Nanobody replacements at the surface of a Cytophagales STAS/SEC14 protein

The target is a STAS/SEC14 domain-containing protein from Cytophagales, and the sequence here may be just one domain of it. The site combines helices and neighbouring loops, with charged and polar groups beside a hydrophobic patch. All structures and binding effects below are computed rather than measured, so they may be mistaken.

Target sequence: MSILASFPTLVLHLHSGPSPALETEWLGFTGSKDFRRYLTAALELARQHRVRGWIANDQLLGAVRPTDLRWVAEHVLPTLAELGVVRFARLEAQETLNRMLIGHMYQNVTPALPLQEQSFADLTSARTWATELASPFTA

Starting nanobody (VHH, 117 residues): QVQLQESGGGLVQPGGSLRLSCAASGSISDIDVMGWYRQAPGKQRELVAAITIDGFTVYADSVKGRFTISRDNAKNTVYLQMNSLKPEDTAVYYCTARLSDPSGTYWGQGTQVTVSS

Numbering runs sequentially along each chain and follows no antibody scheme. In the starting model, the binder's CDR1 meets target Arg65 and Pro66, while CDR2 reaches target Pro66, Arg70, Met100, Leu101 and His104. CDR3 touches target Phe29, Ala63, Arg65, Glu95, Leu97 and Asn98. The framework also takes part, with binder Tyr37 hydrogen bonding to target Glu95 and binder Leu47 resting against target Thr96, Leu97 and Met100. Every replacement is in the binder, and each candidate is built on and compared with the running best.

The first candidate, p.Asp54Ala in CDR2, is predicted to improve binding greatly. Binder Asp54 forms a salt bridge with target Arg70, whereas alanine makes no lasting contact. Elsewhere, binder Asp32 trades its salt bridge with target Arg65 for a hydrogen bond to target Thr67, binder Phe56 reaches target Leu101, and binder Arg98 bonds to the backbone of target Val64. Binder Leu47 and Ser100 lose some packing. The benefit may come from this resettling of the interface, since losing a salt bridge hardly explains it. Ala54 enters the running best.

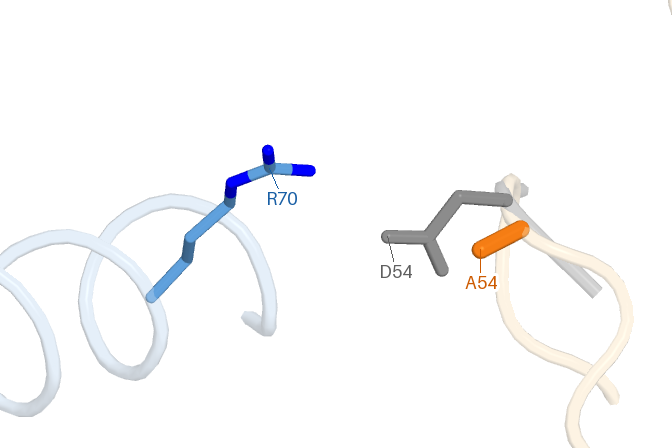
Binder p.Asp54Ala beside target Arg70, with the old side chain in gray, the new one in orange and the target in blue. The close-ups each come from a single predicted structure, whose polar contacts are dashed; the discussion ignores those that don't recur across predictions.

With p.Phe56Ile, also in CDR2, predicted binding is essentially unchanged. The aromatic ring lies against target Leu101 and His104, and the smaller isoleucine keeps only His104. Binder Val58 picks up the Leu101 contact, which may compensate, while several polar contacts shift elsewhere. The running best keeps Phe56.

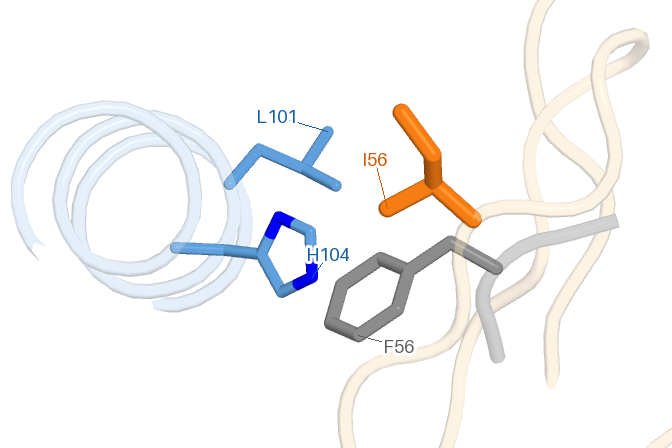
Binder p.Phe56Ile with target Leu101 and His104.

In CDR1, p.Asp32Asn is predicted to be severely damaging. Binder Asp32 sits against target Arg65 and Pro66 and hydrogen bonds to target Thr67. Asparagine is similar in size but neutral, so the negative charge may matter here. The model cannot place this candidate reliably, however, leaving no new contacts to interpret. It is dropped.

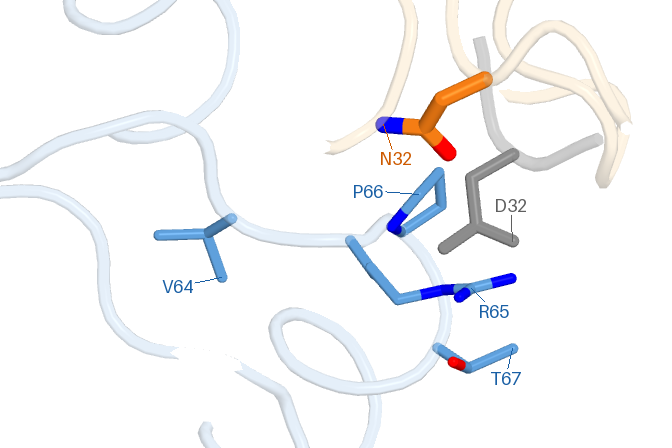
Binder p.Asp32Asn with target Val64, Arg65, Pro66 and Thr67.

The CDR3 pair p.Asp101Glu and p.Pro102Arg comes out far behind in the prediction. Neither original residue holds a stable contact. Afterwards, binder Glu101 still has none, and binder Arg102 only grazes target Phe29. Binder Asp32 gains a salt bridge with target Arg65 but loses its bond to target Thr67, and binder Arg98 lets go of the target Val64 backbone. Removing a proline could alter the loop's shape, though the two replacements cannot be judged separately. Neither is kept.

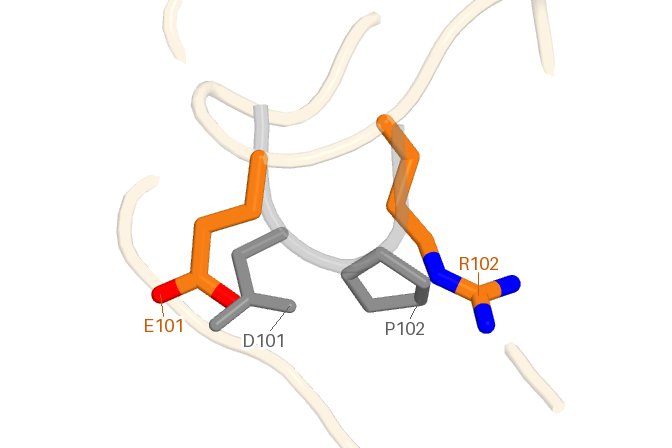
Binder p.Asp101Glu and p.Pro102Arg, with the old binder laid onto the new pose and no target residue near enough to draw.

Combining p.Phe56Ile in CDR2 with p.Ser103Asp in CDR3 is predicted to impair binding sharply. Isoleucine again keeps target His104 and loses target Leu101. Binder Ser103 touches target Gly31 and hydrogen bonds to the backbone of target Ser32, while the aspartate gives up both and meets target Phe29 instead. Since Ile56 alone is tolerated in the prediction, the cost may lie with Asp103 or with weakening both contact areas together. The running best stands.

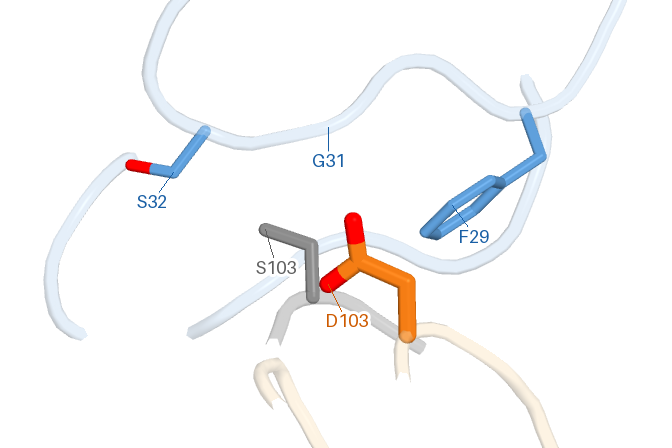
Binder p.Ser103Asp with target Phe29, Gly31 and Ser32.

Next, p.Asp32Glu in CDR1 together with p.Tyr59Lys in CDR2 is predicted to be advantageous. Glutamate keeps the contacts with target Arg65 and Pro66 and the hydrogen bond to target Thr67, and adds packing against Thr67 and a bond to its backbone. Thr67 lies near the start of a helix, where exposed backbone NH groups suit a carboxylate, and the extra methylene may help it reach. Binder position 59 only brushes target Met100 as either tyrosine or lysine. The contacts point toward Glu32, but its effect is not isolated. Both replacements join the running best.

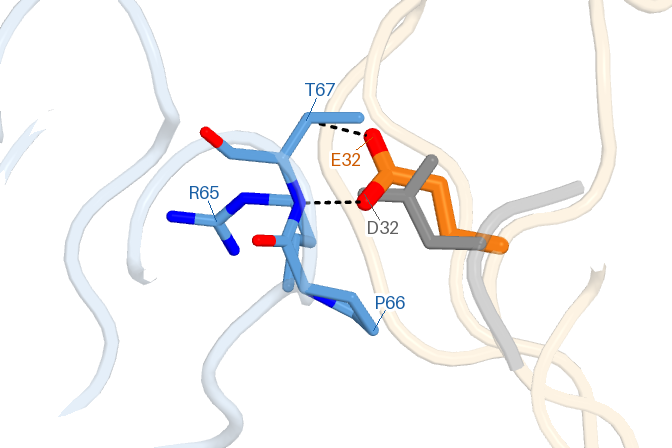
Binder p.Asp32Glu with target Arg65, Pro66 and Thr67.

The candidate with p.Leu99Arg and p.Gly104Leu, both in CDR3, falls far behind in the prediction. Binder Leu99 and Gly104 make only glancing contact with target Arg65 and Phe29, respectively, and their successors make nothing persistent. Binder Glu32 loses all its contacts with target Thr67. A new Glu32 salt bridge to target Arg65 and some added packing apparently fail to make up for that. A new charge or the loss of a flexible glycine could be shifting the loop and the pose. The pair is set aside.

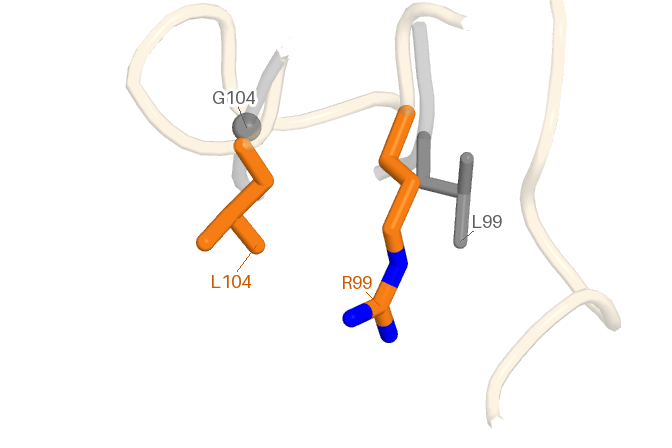
Binder p.Leu99Arg and p.Gly104Leu, with the old binder laid onto the new pose and no target residue within drawing range.

On its own, p.Ser103Asp in CDR3 is predicted to be tolerated, with no clear gain. Here aspartate preserves serine's contact with target Gly31 and its hydrogen bond to the target Ser32 backbone. Either small polar side chain can evidently fit, so the earlier setback with Asp103 seems to depend on the surrounding sequence, which then included Ile56 and lacked Glu32 and Lys59. Ser103 stays.

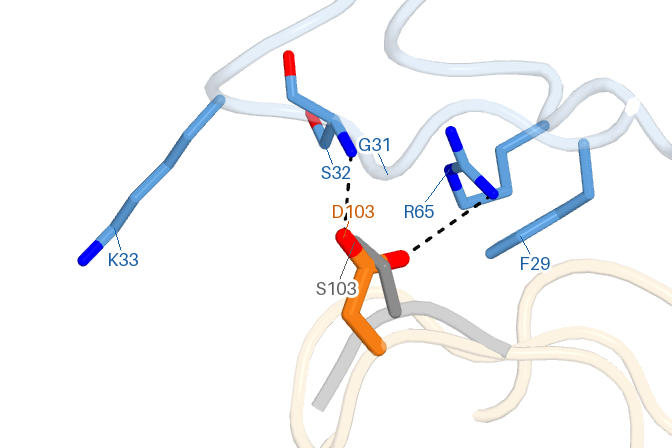
Binder p.Ser103Asp with target Phe29, Gly31, Ser32, Lys33 and Arg65.

In CDR2, p.Ala54Asp with p.Val58Pro comes out ahead in the prediction. Binder position 54 goes from no regular contact back to its salt bridge with target Arg70. Binder Val58 touches only target Met100, whereas proline touches both Leu97 and Met100, and binder Leu47 regains Met100 as well. Proline's compact, nonpolar ring plausibly suits this hydrophobic patch, though the credit cannot be divided between the replacements. Aspartate at 54 is clearly not a fixed liability, despite the earlier result with alanine. Both are carried into the running best.

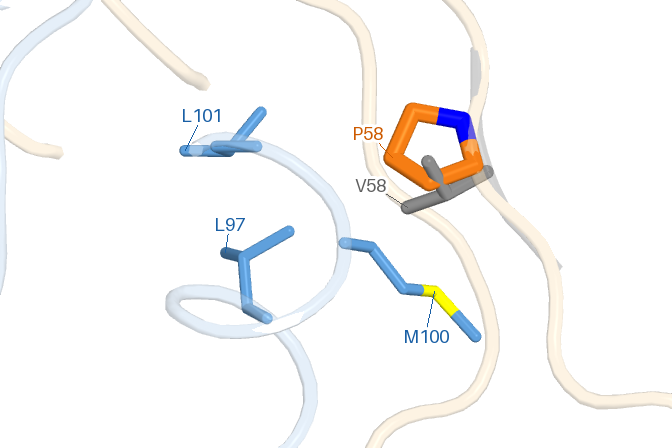
Binder p.Val58Pro with target Leu97, Met100 and Leu101.

Pairing p.Asp30Gly in CDR1 with p.Phe56Ile in CDR2 leaves predicted binding about level. Binder position 30 has no sustained contact before or after. Ile56 once more retains target His104 without Leu101, and binder Ile53 gains a contact with target Pro66. The acid at 30 and the ring at 56 both look dispensable here, but nothing is gained and neither replacement is adopted.

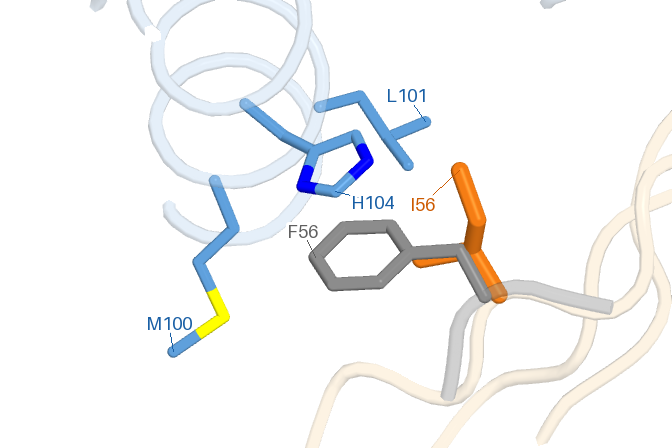
Binder p.Phe56Ile with target Met100, Leu101 and His104.

Together, p.Glu32Val in CDR1 and p.Arg98Tyr in CDR3 are predicted to be highly damaging. Valine's side chain cannot hydrogen bond, and of the contacts with target Arg65, Pro66 and Thr67 it keeps only Pro66. Binder Arg98 forms a salt bridge with target Glu95, hydrogen bonds to target Asn98 and the Val64 backbone, and lies against target Ala63 and Leu97. Tyrosine keeps only Leu97. The bridge from binder Asp54 to target Arg70 also goes. Stripping two polar anchors is the likely cause, and the candidate is discarded.

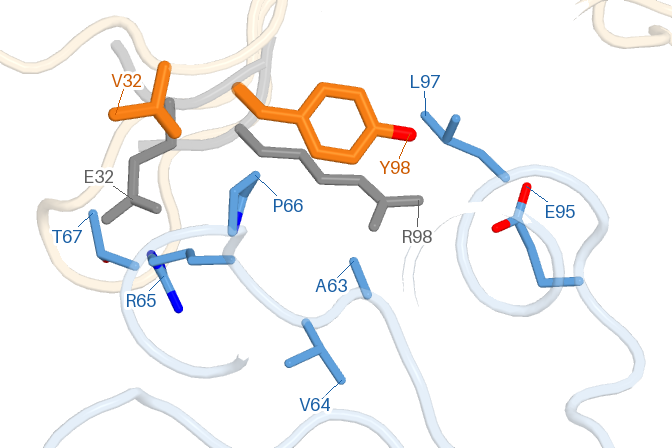
Binder p.Arg98Tyr and p.Glu32Val with target Ala63, Val64, Arg65, Pro66, Thr67, Glu95 and Leu97.

A candidate carrying p.Thr52Ile in CDR2 and p.Arg98Tyr in CDR3 lands far behind in the prediction. Isoleucine adds target Leu101 to threonine's contact with target Pro66. Tyrosine stays against target Ala63 and Leu97 but makes none of arginine's polar bonds, and binder Asp54 again parts from target Arg70. Extra hydrophobic contact does not seem to offset these losses, although Ile52 may carry a cost of its own. The running best is unchanged.

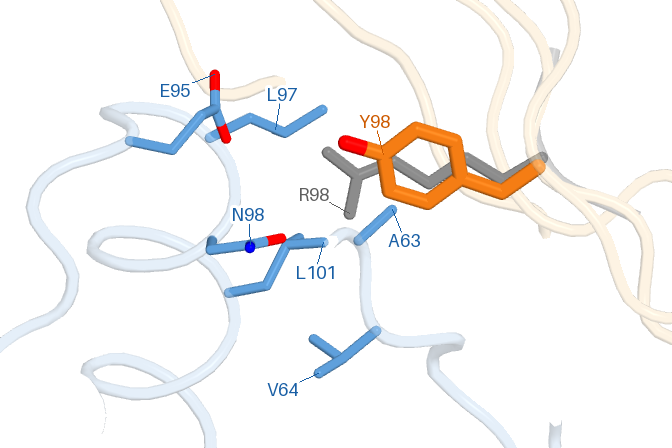
Binder p.Arg98Tyr with target Ala63, Val64, Glu95, Leu97, Asn98 and Leu101.

Combining p.Phe56Ile in CDR2 with p.Arg98Tyr in CDR3 is predicted to impair binding. Ile56 loses target Leu101 as before, and binder Leu47 slips off target Met100. Tyr98 retains the nonpolar contacts with target Ala63 and Leu97 without the salt bridge or hydrogen bonds. Given that Ile56 can be accommodated, losing the arginine is the more plausible cause. Neither replacement is retained.

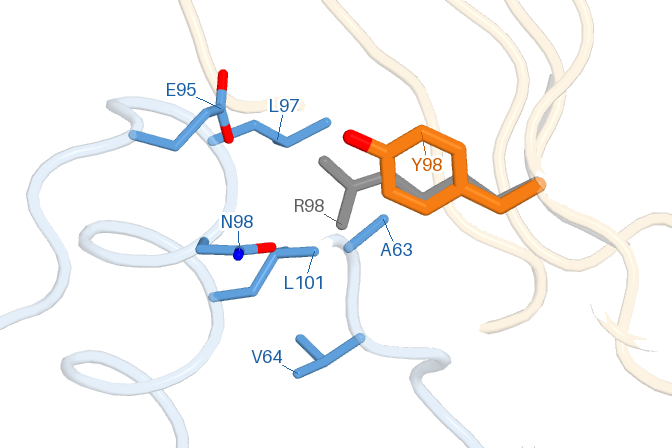
Binder p.Arg98Tyr near target Ala63, Val64, Glu95, Leu97, Asn98 and Leu101.

With p.Glu32Leu in CDR1 and p.Arg98Lys in CDR3, the candidate comes out well behind in the prediction, by a large margin. Leucine touches only target Arg65, abandoning Pro66 and Thr67. Lysine keeps the salt bridge to target Glu95 and the contacts with Ala63 and Leu97, but loses the bonds to target Val64 and Asn98. Binder Val33 and Thr52 also leave target Pro66, amid other shifts. The salt bridge alone appears insufficient to hold the original arrangement, and the pair is rejected.

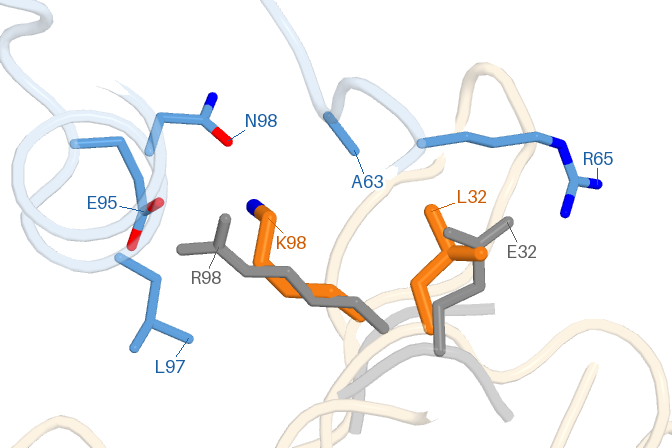
Binder p.Arg98Lys and p.Glu32Leu with target Ala63, Arg65, Glu95, Leu97 and Asn98, the old binder laid onto the new pose.

The single CDR1 replacement p.Glu32Pro is predicted to be damaging. Proline keeps target Pro66 but loses Arg65 and both hydrogen bonds to Thr67. Binder Ser100 forms its own bond to target Thr67, perhaps softening the loss, while binder Leu47 leaves target Met100. Like the asparagine result, this suggests a preference for a carboxylate at binder position 32. Glu32 remains.

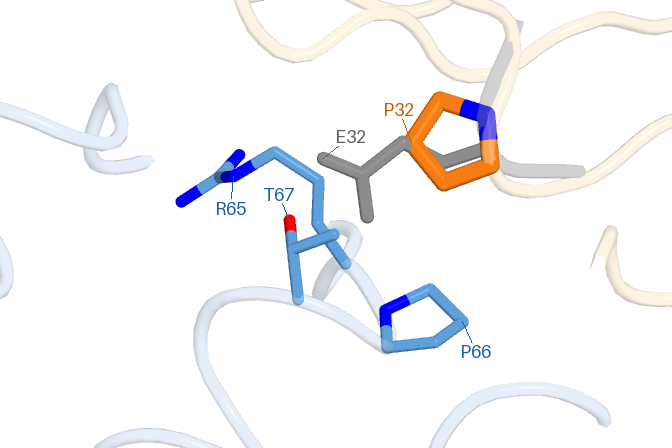
Binder p.Glu32Pro with target Arg65, Pro66 and Thr67.

In CDR2, p.Phe56Tyr is predicted to be neutral. Both rings lie against target Leu101 and His104, and the added hydroxyl gains no hydrogen bond. Binder Leu47 loses target Met100 with no evident cost. The running best keeps phenylalanine.

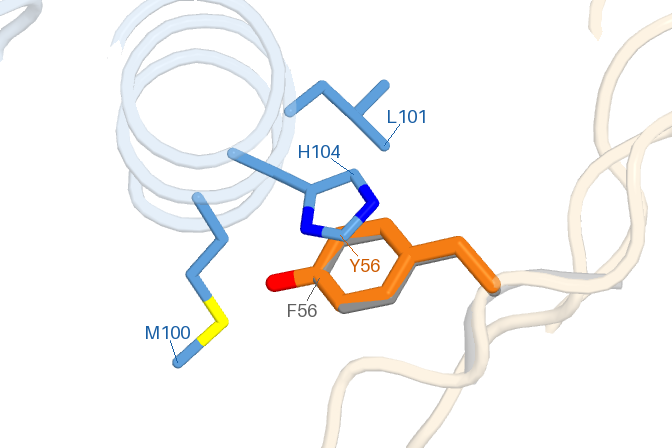
Binder p.Phe56Tyr with target Met100, Leu101 and His104.

By itself, p.Arg98Lys in CDR3 comes out behind in the prediction. Lysine only skims target Ala63 and Leu97 and makes none of arginine's bonds to target Val64, Glu95 or Asn98. Binder Ser103 also detaches from target Gly31 and Ser32. The charge is conserved, so arginine's advantage probably lies in its reach and its broad guanidinium group, which can serve several partners at once. Arg98 stays.

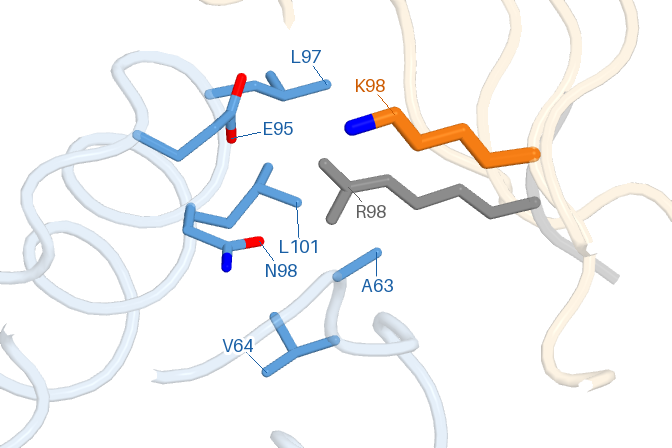
Binder p.Arg98Lys with target Ala63, Val64, Glu95, Leu97, Asn98 and Leu101.

The best design overall is the one produced by p.Ala54Asp with p.Val58Pro. With position 54 restored, it differs from the start by p.Asp32Glu, p.Val58Pro and p.Tyr59Lys. It is predicted to bind far better than the starting nanobody, and its interface is modelled with confidence.

Final sequence: QVQLQESGGGLVQPGGSLRLSCAASGSISDIEVMGWYRQAPGKQRELVAAITIDGFTPKADSVKGRFTISRDNAKNTVYLQMNSLKPEDTAVYYCTARLSDPSGTYWGQGTQVTVSS

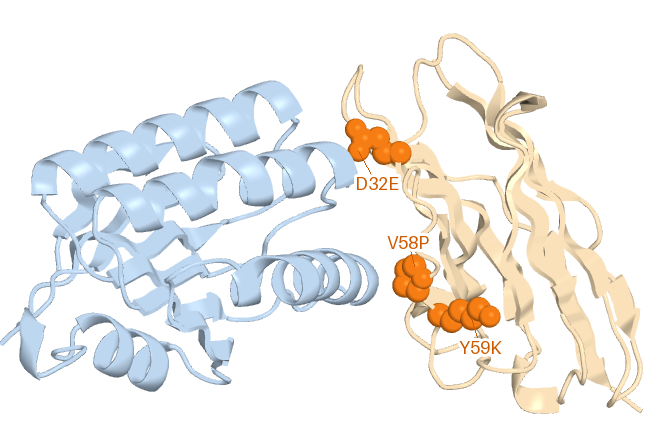
The whole final complex, with the target pale blue, the binder pale orange and the side chains that differ from the start as orange spheres.

For this target, the predictions favor two polar anchors alongside a hydrophobic patch. One is an acid at binder position 32, glutamate in the best design, bonding to target Thr67 and its backbone. The other is arginine at binder position 98, linking target Val64, Glu95 and Asn98. Nonpolar surfaces from binder Tyr37, Leu47, Ala50 and Pro58 cover target Leu97 and its surroundings, with Tyr37 also bonding to target Glu95. Binder position 56 accepts phenylalanine, tyrosine or usually isoleucine against target His104, and a small polar residue at 103 suits the backbone of target Ser32. The bridge from binder Asp54 to target Arg70 helps form the final interface but appears optional. The predictions argue against uncharged residues at binder position 32, lysine or tyrosine at 98, and the paired CDR3 changes at 101 and 102 or 99 and 104, where residues with little direct contact may still support the pose.